User: The target is an archaeal ArnR1-like winged helix-turn-helix domain-containing protein.

Target sequence: MTNFAEKYLKDTLKAIYSFGSNLITVRRIRTYLRIKGSDRSKISLISRSLKLLERDGFLKRNGSRNPMSYKIVFLKEELTIPEIVFCIMKEKKISR

Starting nanobody, numbered sequentially along the chain: QVQLVESGGGLVRPGGSLRLSCAASGSSFIFDLMGWYRQAPGKQRELVARITLAGITRYADSVKGRFTISRDNAKNAVYLQMNSLKPEDTAVYYCNALYSSGSLENYWGQGTQVTVSS

Modelled complex:
Amino acid sequence: MTNFAEKYLKDTLKAIYSFGSNLITVRRIRTYLRIKGSDRSKISLISRSLKLLERDGFLKRNGSRNPMSYKIVFLKEELTIPEIVFCIMKEKKISR
Amino acid sequence: QVQLVESGGGLVRPGGSLRLSCAASGSSFIFDLMGWYRQAPGKQRELVARITLAGITRYADSVKGRFTISRDNAKNAVYLQMNSLKPEDTAVYYCNALYSSGSLENYWGQGTQVTVSS
Repeated sequence: MTNFAEKYLKDTLKAIYSFGSNLITVRRIRTYLRIKGSDRSKISLISRSLKLLERDGFLKRNGSRNPMSYKIVFLKEELTIPEIVFCIMKEKKISR
Repeated sequence: QVQLVESGGGLVRPGGSLRLSCAASGSSFIFDLMGWYRQAPGKQRELVARITLAGITRYADSVKGRFTISRDNAKNAVYLQMNSLKPEDTAVYYCNALYSSGSLENYWGQGTQVTVSS
């Protein structure tokens, strides 16, 4: 994982932790991070971060496509951003 | 069918020590996060300590300097060394483990009682 990918994962989580509701979209995150709607590369990095969070079970899709939205499936007070980043960015191992 | 089993609880006088252990069975993976929560009667469950697979720790302010969390990754086990125990540490202590893969797998033990009383 590159430094840019980790940076955007951290920034995406900061945005998610700032929200008062459980409605998570690329637009809400982009707006929080002050990223223009025309900045396709930065928006792609946000979208990748959301997919990583979904892949590993921290987010679940709401089933809506217009726009695509997610919800948190954990309690924010029980996990820190560094703990989530650790979970996503490390290789999983099988116990003996 | 992952199971977490706590041990090491008991009755101890103020200023004493206990060591809690938690062993996982039925897991084919090493947990990303392991930790201890506690719940006293009439109170909400609270985090005591947590440790990542890489050994990074986090503690509740009320236990810093007195409690030490550690883990044995080969055994998929977590431990809590509790020193300088106080009556306010009296609670049921729960082992917790988390593994993220396709879904967020969050496991809890049944708890072990710790009683600090003169």

Model: Every structure and binding outcome here is a computed prediction, and none is measured.

User: Does I30F/D32Y/L53I weaken or strengthen the binder's grip on the target?

Model: It greatly weakens the predicted grip, so the starting design remains the reference. There, binder D32 in CDR1 forms salt bridges with target K90 and K92, binder L53 in CDR2 rests against target F86, and binder I30 has no stable contact. The variant cannot be placed reliably. Losing the charge at binder position 32 is a plausible cause, but the three substitutions are not separated.

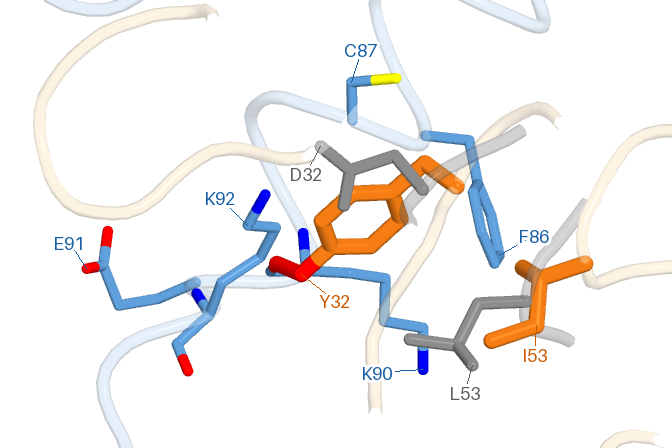
Binder D32Y and L53I near target F86, C87, K90 and K92, with old side chains gray, new ones orange and target residues blue. Dashes in these pictures mark polar contacts in a single prediction; only those that persist from model to model count as bonds in the text.

User: What consequence does F29Y/R50D have for binding?

Model: Predicted binding becomes much weaker. Binder R50 in CDR2 makes a salt bridge with target E83 and a hydrogen bond to the backbone of target E78, while binder F29 in CDR1 has no steady partner. No dependable pose emerges for the variant. Aspartate would face E83 with a like charge, which probably hurts, though F29Y may contribute.

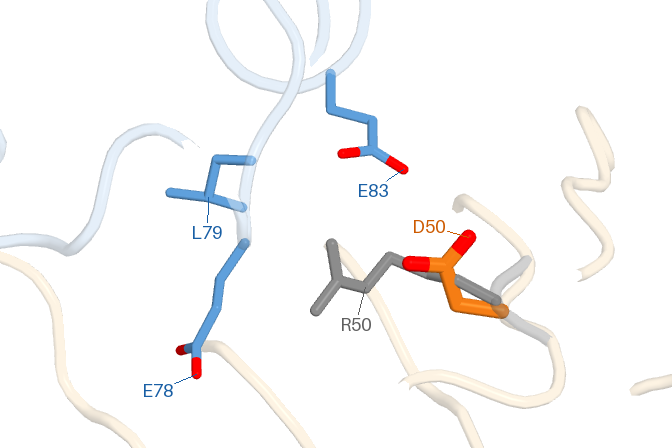
Binder R50D, overlaid on the reference pose, near target E78, L79 and E83.

User: Does the L98F/S100F design bind more tightly or more loosely than the reference?

Model: More loosely, by prediction. In the binder's CDR3, L98 grazes target L79 and C87, while S100 sits against target F58 and makes a backbone hydrogen bond to target K92. The new contacts are uncertain, but two aromatic rings may be too bulky here.

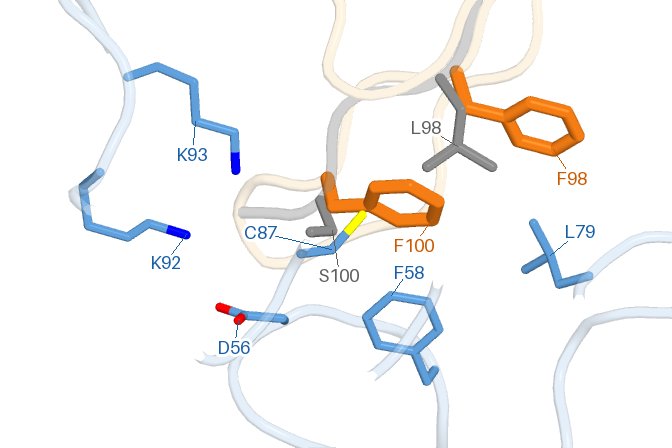
Binder L98F and S100F near target F58, L79, C87 and K92.

User: Does S100G alone weaken or strengthen the grip?

Model: It sharply weakens the modelled grip, and no reliable pose remains. Glycine removes the small side chain that meets target F58. It may also loosen CDR3, making the backbone hydrogen bond to target K92 harder to hold.

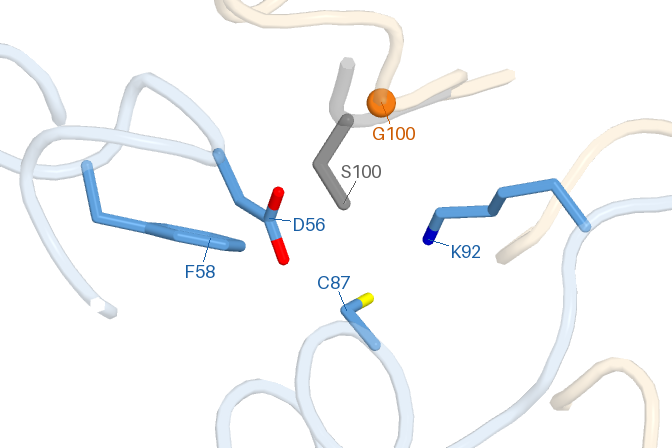
Binder S100G, overlaid on the reference pose, near target F58, C87 and K92.

User: What does D32N/L104I do to binding?

Model: Computed binding becomes far weaker. Asparagine resembles binder D32 in shape but lacks the charge that pairs with target K90 and K92. In CDR3, isoleucine moves the branch point of binder L104, which lies against target G57 and F58. The variant has no trustworthy placement, and either substitution could be responsible.

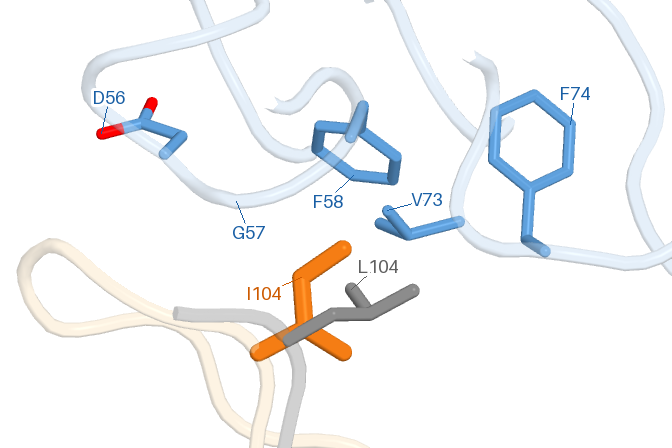
Binder L104I, overlaid on the reference pose, near target G57, F58, V73 and F74.

User: Is D32V/Y99Q a tighter or looser binder than the reference?

Model: Much looser, in the prediction. Valine cannot form the two salt bridges of binder D32, whereas binder Y99 in CDR3 only brushes target K92. The new pose is unresolved, and suspicion again falls on the lost charge, although D32 has not been changed alone.

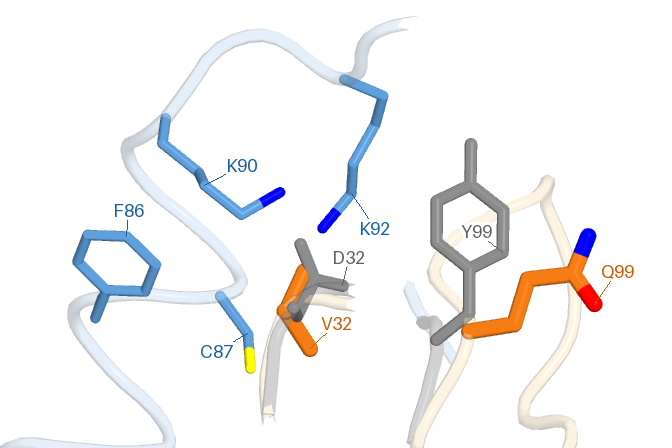
Binder D32V and Y99Q, overlaid on the reference pose, near target C87, K90 and K92.

User: Does Y99P/G102Y strengthen or weaken the grip?

Model: It is predicted to weaken it severely. Binder G102 in CDR3 shares a backbone-to-backbone hydrogen bond with target R55. Tyrosine may obstruct that close approach, and proline at binder position 99 may distort the loop. Without a credible pose, both remain inferences.

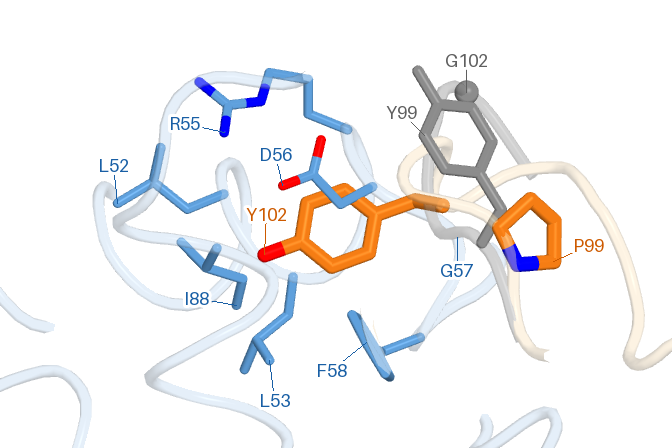
Binder Y99P and G102Y, overlaid on the reference pose, near target R55, D56, G57 and F58.

User: What effect does S100E have on binding?

Model: Modelled binding becomes much weaker. The small binder serine beside target F58 gives way to a longer, charged side chain, and the complex is no longer well defined. Glutamate may crowd this spot or be repelled by nearby target D56.

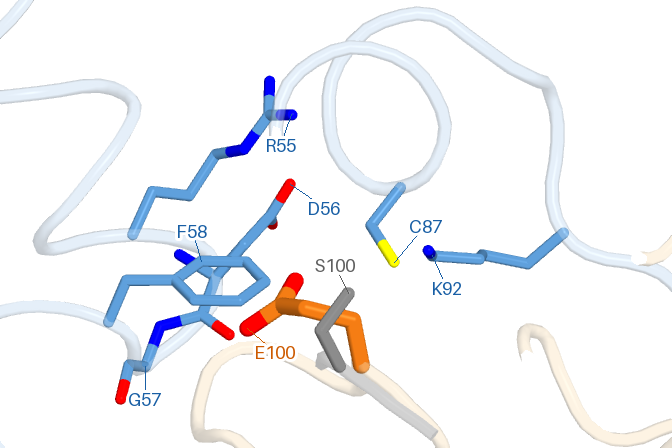
Binder S100E, overlaid on the reference pose, near target D56, F58, C87 and K92.

User: Does the T52L design bind more tightly or more loosely?

Model: More tightly, by prediction, and it becomes the reference. Binder position 52 in CDR2 contacts target F86 both before and after. Leucine is larger and less polar than threonine, so it probably covers the aromatic ring better. As the only substitution, it can take the credit.

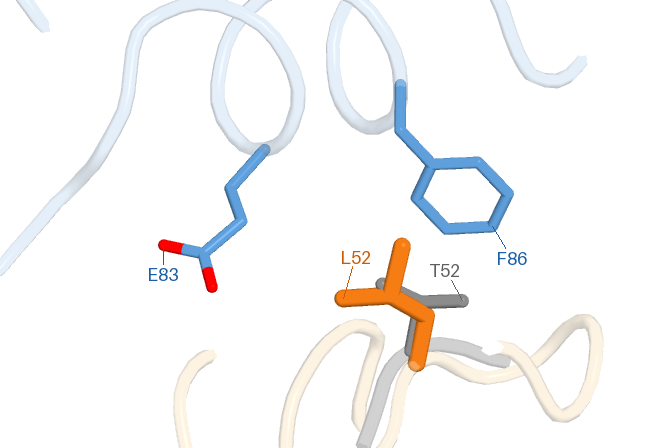
Binder T52L near target E83 and F86.

User: Does adding S101G/S103R weaken or strengthen the grip?

Model: Neither; the predicted grip is essentially unchanged, and the pair is not kept. In CDR3, binder position 101 loses a faint contact with target D56, while arginine at 103 skims target D56 and G57 much as serine does. Neither side chain seems to contribute much.

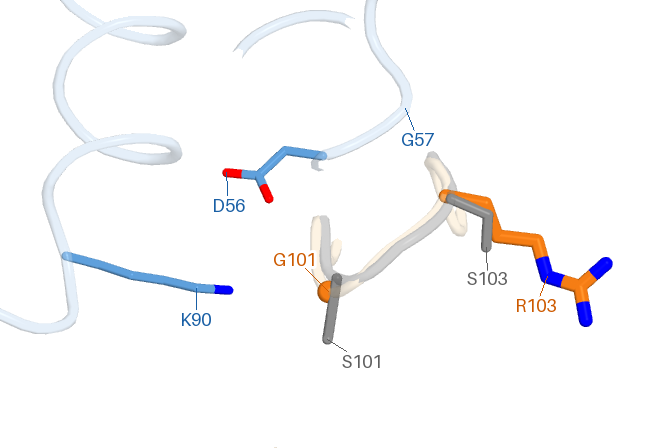
Binder S101G and S103R near target D56, G57 and K90.

User: What consequence does L33Y/G102I have?

Model: Binding is expected to be far weaker. In the reference, binder L33 in CDR1 nestles against target C87, and binder G102 lightly touches target R55, D56 and G57. The variant's placement is uncertain. Both substitutions add bulk where space may be limited, and isoleucine may also resist a turn that glycine allows.

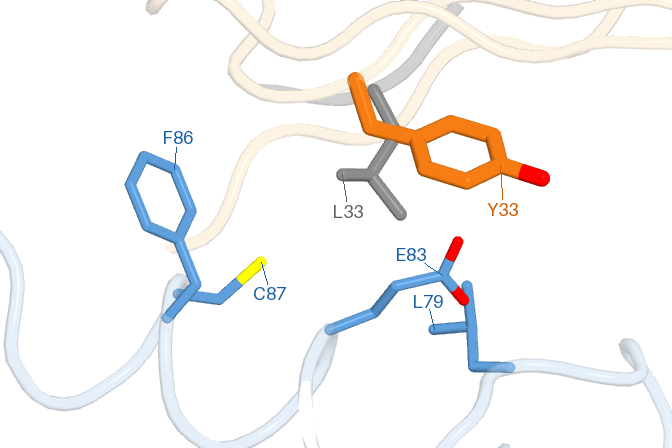
Binder L33Y near target L79, E83, F86 and C87.

User: Does S103T/L104V bind more tightly or more loosely than the reference?

Model: More loosely, as modelled. Binder S103 has only glancing contacts, whereas binder L104 lies against target G57 and F58. The shorter valine may fail to reach that surface, though there is no firm pose to confirm it and the threonine could also matter.

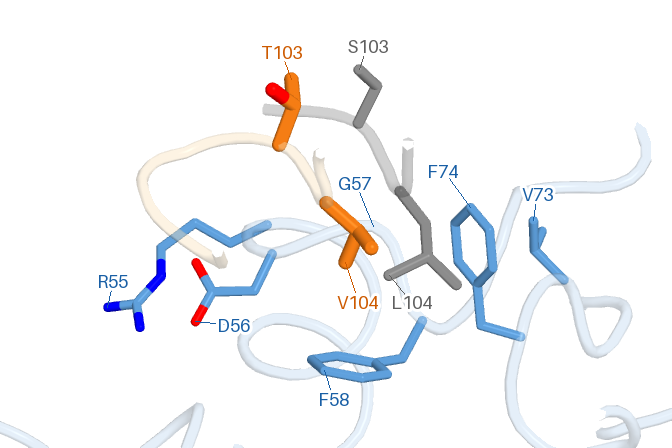
Binder S103T and L104V near target D56, G57, F58 and V73.

User: Does S103A strengthen or weaken the grip?

Model: Neither; the computed grip is about the same, so serine stays. Binder S103 grazes target R55, D56 and G57, and alanine still grazes the last two. The hydroxyl appears dispensable.

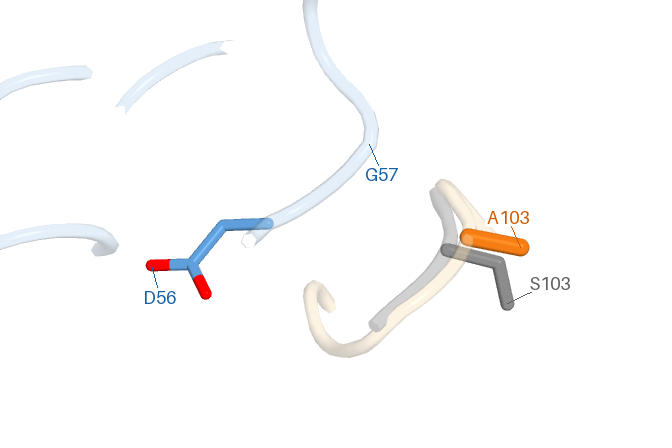
Binder S103A near target D56 and G57.

User: How does L53S/S101G/E105L affect binding?

Model: Predicted binding becomes stronger, and all three substitutions join the reference. Binder S53 only brushes target F86, where leucine packed against it. Binder G101 lightly touches target D56 and K92, and binder position 105 in CDR3 has no stable contact before or after.

These local contacts do not explain the gain. However, binder S100 regains its backbone hydrogen bond to target K92, which the T52L reference lacks. CDR3 may therefore settle better, but no single substitution can be credited.

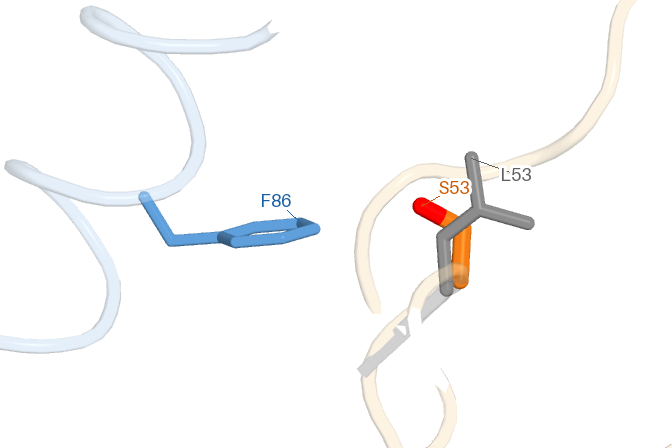
Binder L53S near target F86.

User: Is L98Y/S100R/G101W tighter or looser than this reference?

Model: Far looser, according to the prediction. In the reference, binder L98 packs against target L79, and binder S100 against target D56 and F58, with binder G101 alongside. The variant has no convincing pose. Three larger side chains probably overfill the space, and arginine would also bring positive charge near target K92.

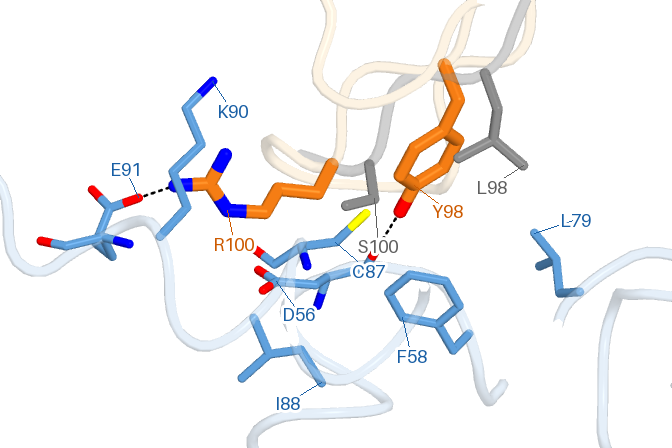
Binder L98Y and S100R near target D56, F58, L79 and C87.

User: Does A54D/S100A weaken or strengthen the grip?

Model: It strengthens the predicted grip, and this design becomes the reference. Binder D54 in CDR2 rests on target F86 as alanine did, with no new salt bridge. Binder A100 keeps the contact with target F58 and the backbone hydrogen bond to target K92, while trading target D56 for C87.

A methyl group may suit this small, largely nonpolar site, which fits the poor predictions for both glycine and larger residues. Still, the share due to A54D is unknown.

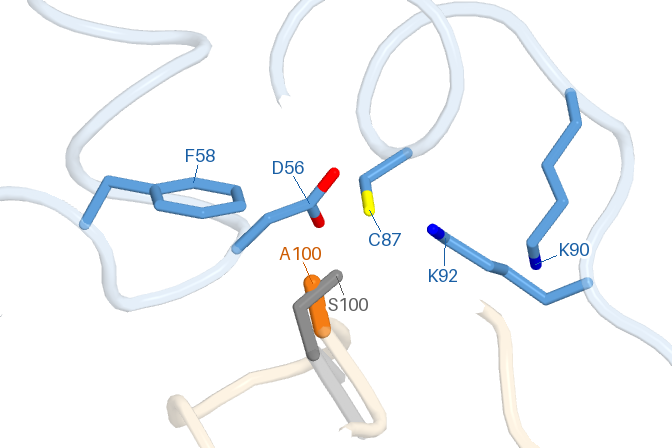
Binder S100A near target D56, F58, C87 and K92.

User: What does F29L do to binding?

Model: Modelled binding is about the same, and the reference keeps F29. Leucine loses that binder residue's faint contacts with target K93, I94 and S95. The backbone hydrogen bond from binder A100 to target K92 also disappears, suggesting that this bond alone does not decide the outcome.

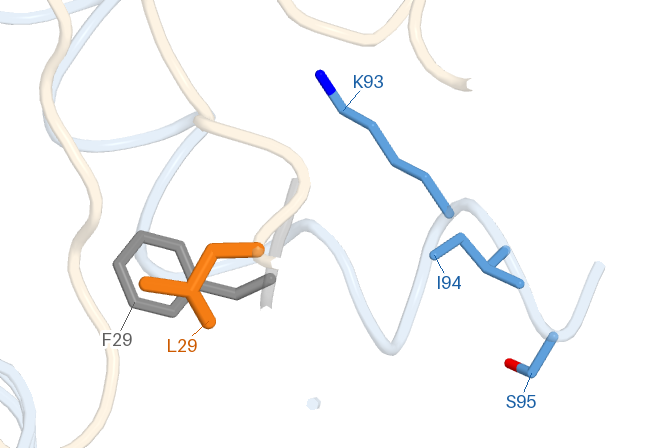
Binder F29L near target K93, I94 and S95.

User: Does D32N/L33V/D54F bind more tightly or more loosely than the reference?

Model: Much more loosely, by prediction, so it is not kept. Asparagine removes the charge facing target K90 and K92, valine shortens the side chain against target E83 and C87, and phenylalanine adds bulk beside target F86. The variant cannot be positioned with confidence. The result matches the other designs that replace binder D32, though all three substitutions may contribute.

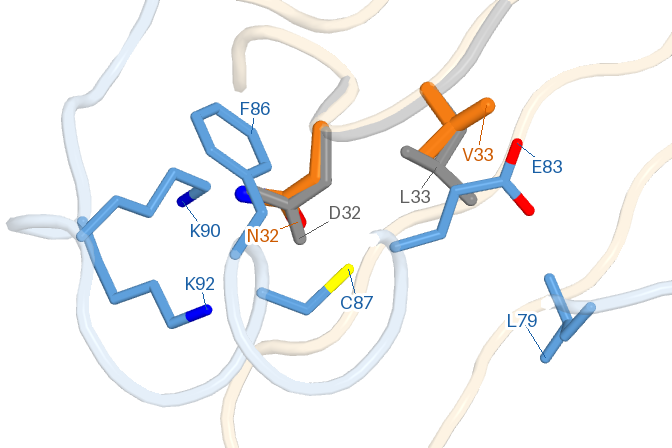
Binder D32N and L33V, overlaid on the reference pose, near target E83, C87, K90 and K92.

User: Which design is best overall?

Model: The one carrying T52L/L53S/A54D/S100A/S101G/E105L. It is predicted to bind far better than the starting design, with moderate confidence in its modelled interface.

Final sequence: QVQLVESGGGLVRPGGSLRLSCAASGSSFIFDLMGWYRQAPGKQRELVARILSDGITRYADSVKGRFTISRDNAKNAVYLQMNSLKPEDTAVYYCNALYAGGSLLNYWGQGTQVTVSS

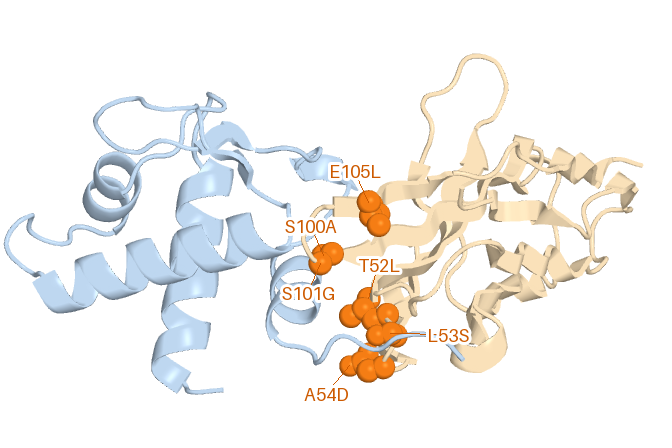
The final complex, with the target pale blue, the binder pale orange and side chains that differ from the start as orange spheres.

User: What does this target want from a binder?

Model: The predictions favor matched charges around closely fitting nonpolar contacts. An acidic residue at binder position 32 pairs with target K90 and K92. Binder R50 and R58 in CDR2 pair with target E83, and binder framework residue R45 with target E78, though R45 and R58 are never varied.

For packing, they favor leucine at binder position 52 against target F86, the only gain traced to one substitution. Binder D54 also meets that ring, while binder L33 meets target E83 and C87, binder L98 meets target L79, and binder L104 meets target G57 and F58. Binder position 100 suits a small side chain, alanine or serine. Backbone hydrogen bonds complete the interface, joining binder S28, I30 and G102 to target S95, K93 and R55, respectively. Binder positions 29 and 103 tolerate some variation.

The clearest things to avoid in the binder are glycine and glutamate at position 100. On the less direct evidence of combined substitutions, the predictions also disfavor removing the charge at 32, reversing it at 50, adding bulk at 33, 98, 100 or 102, and replacing the leucines at 33 or 104 with beta-branched residues.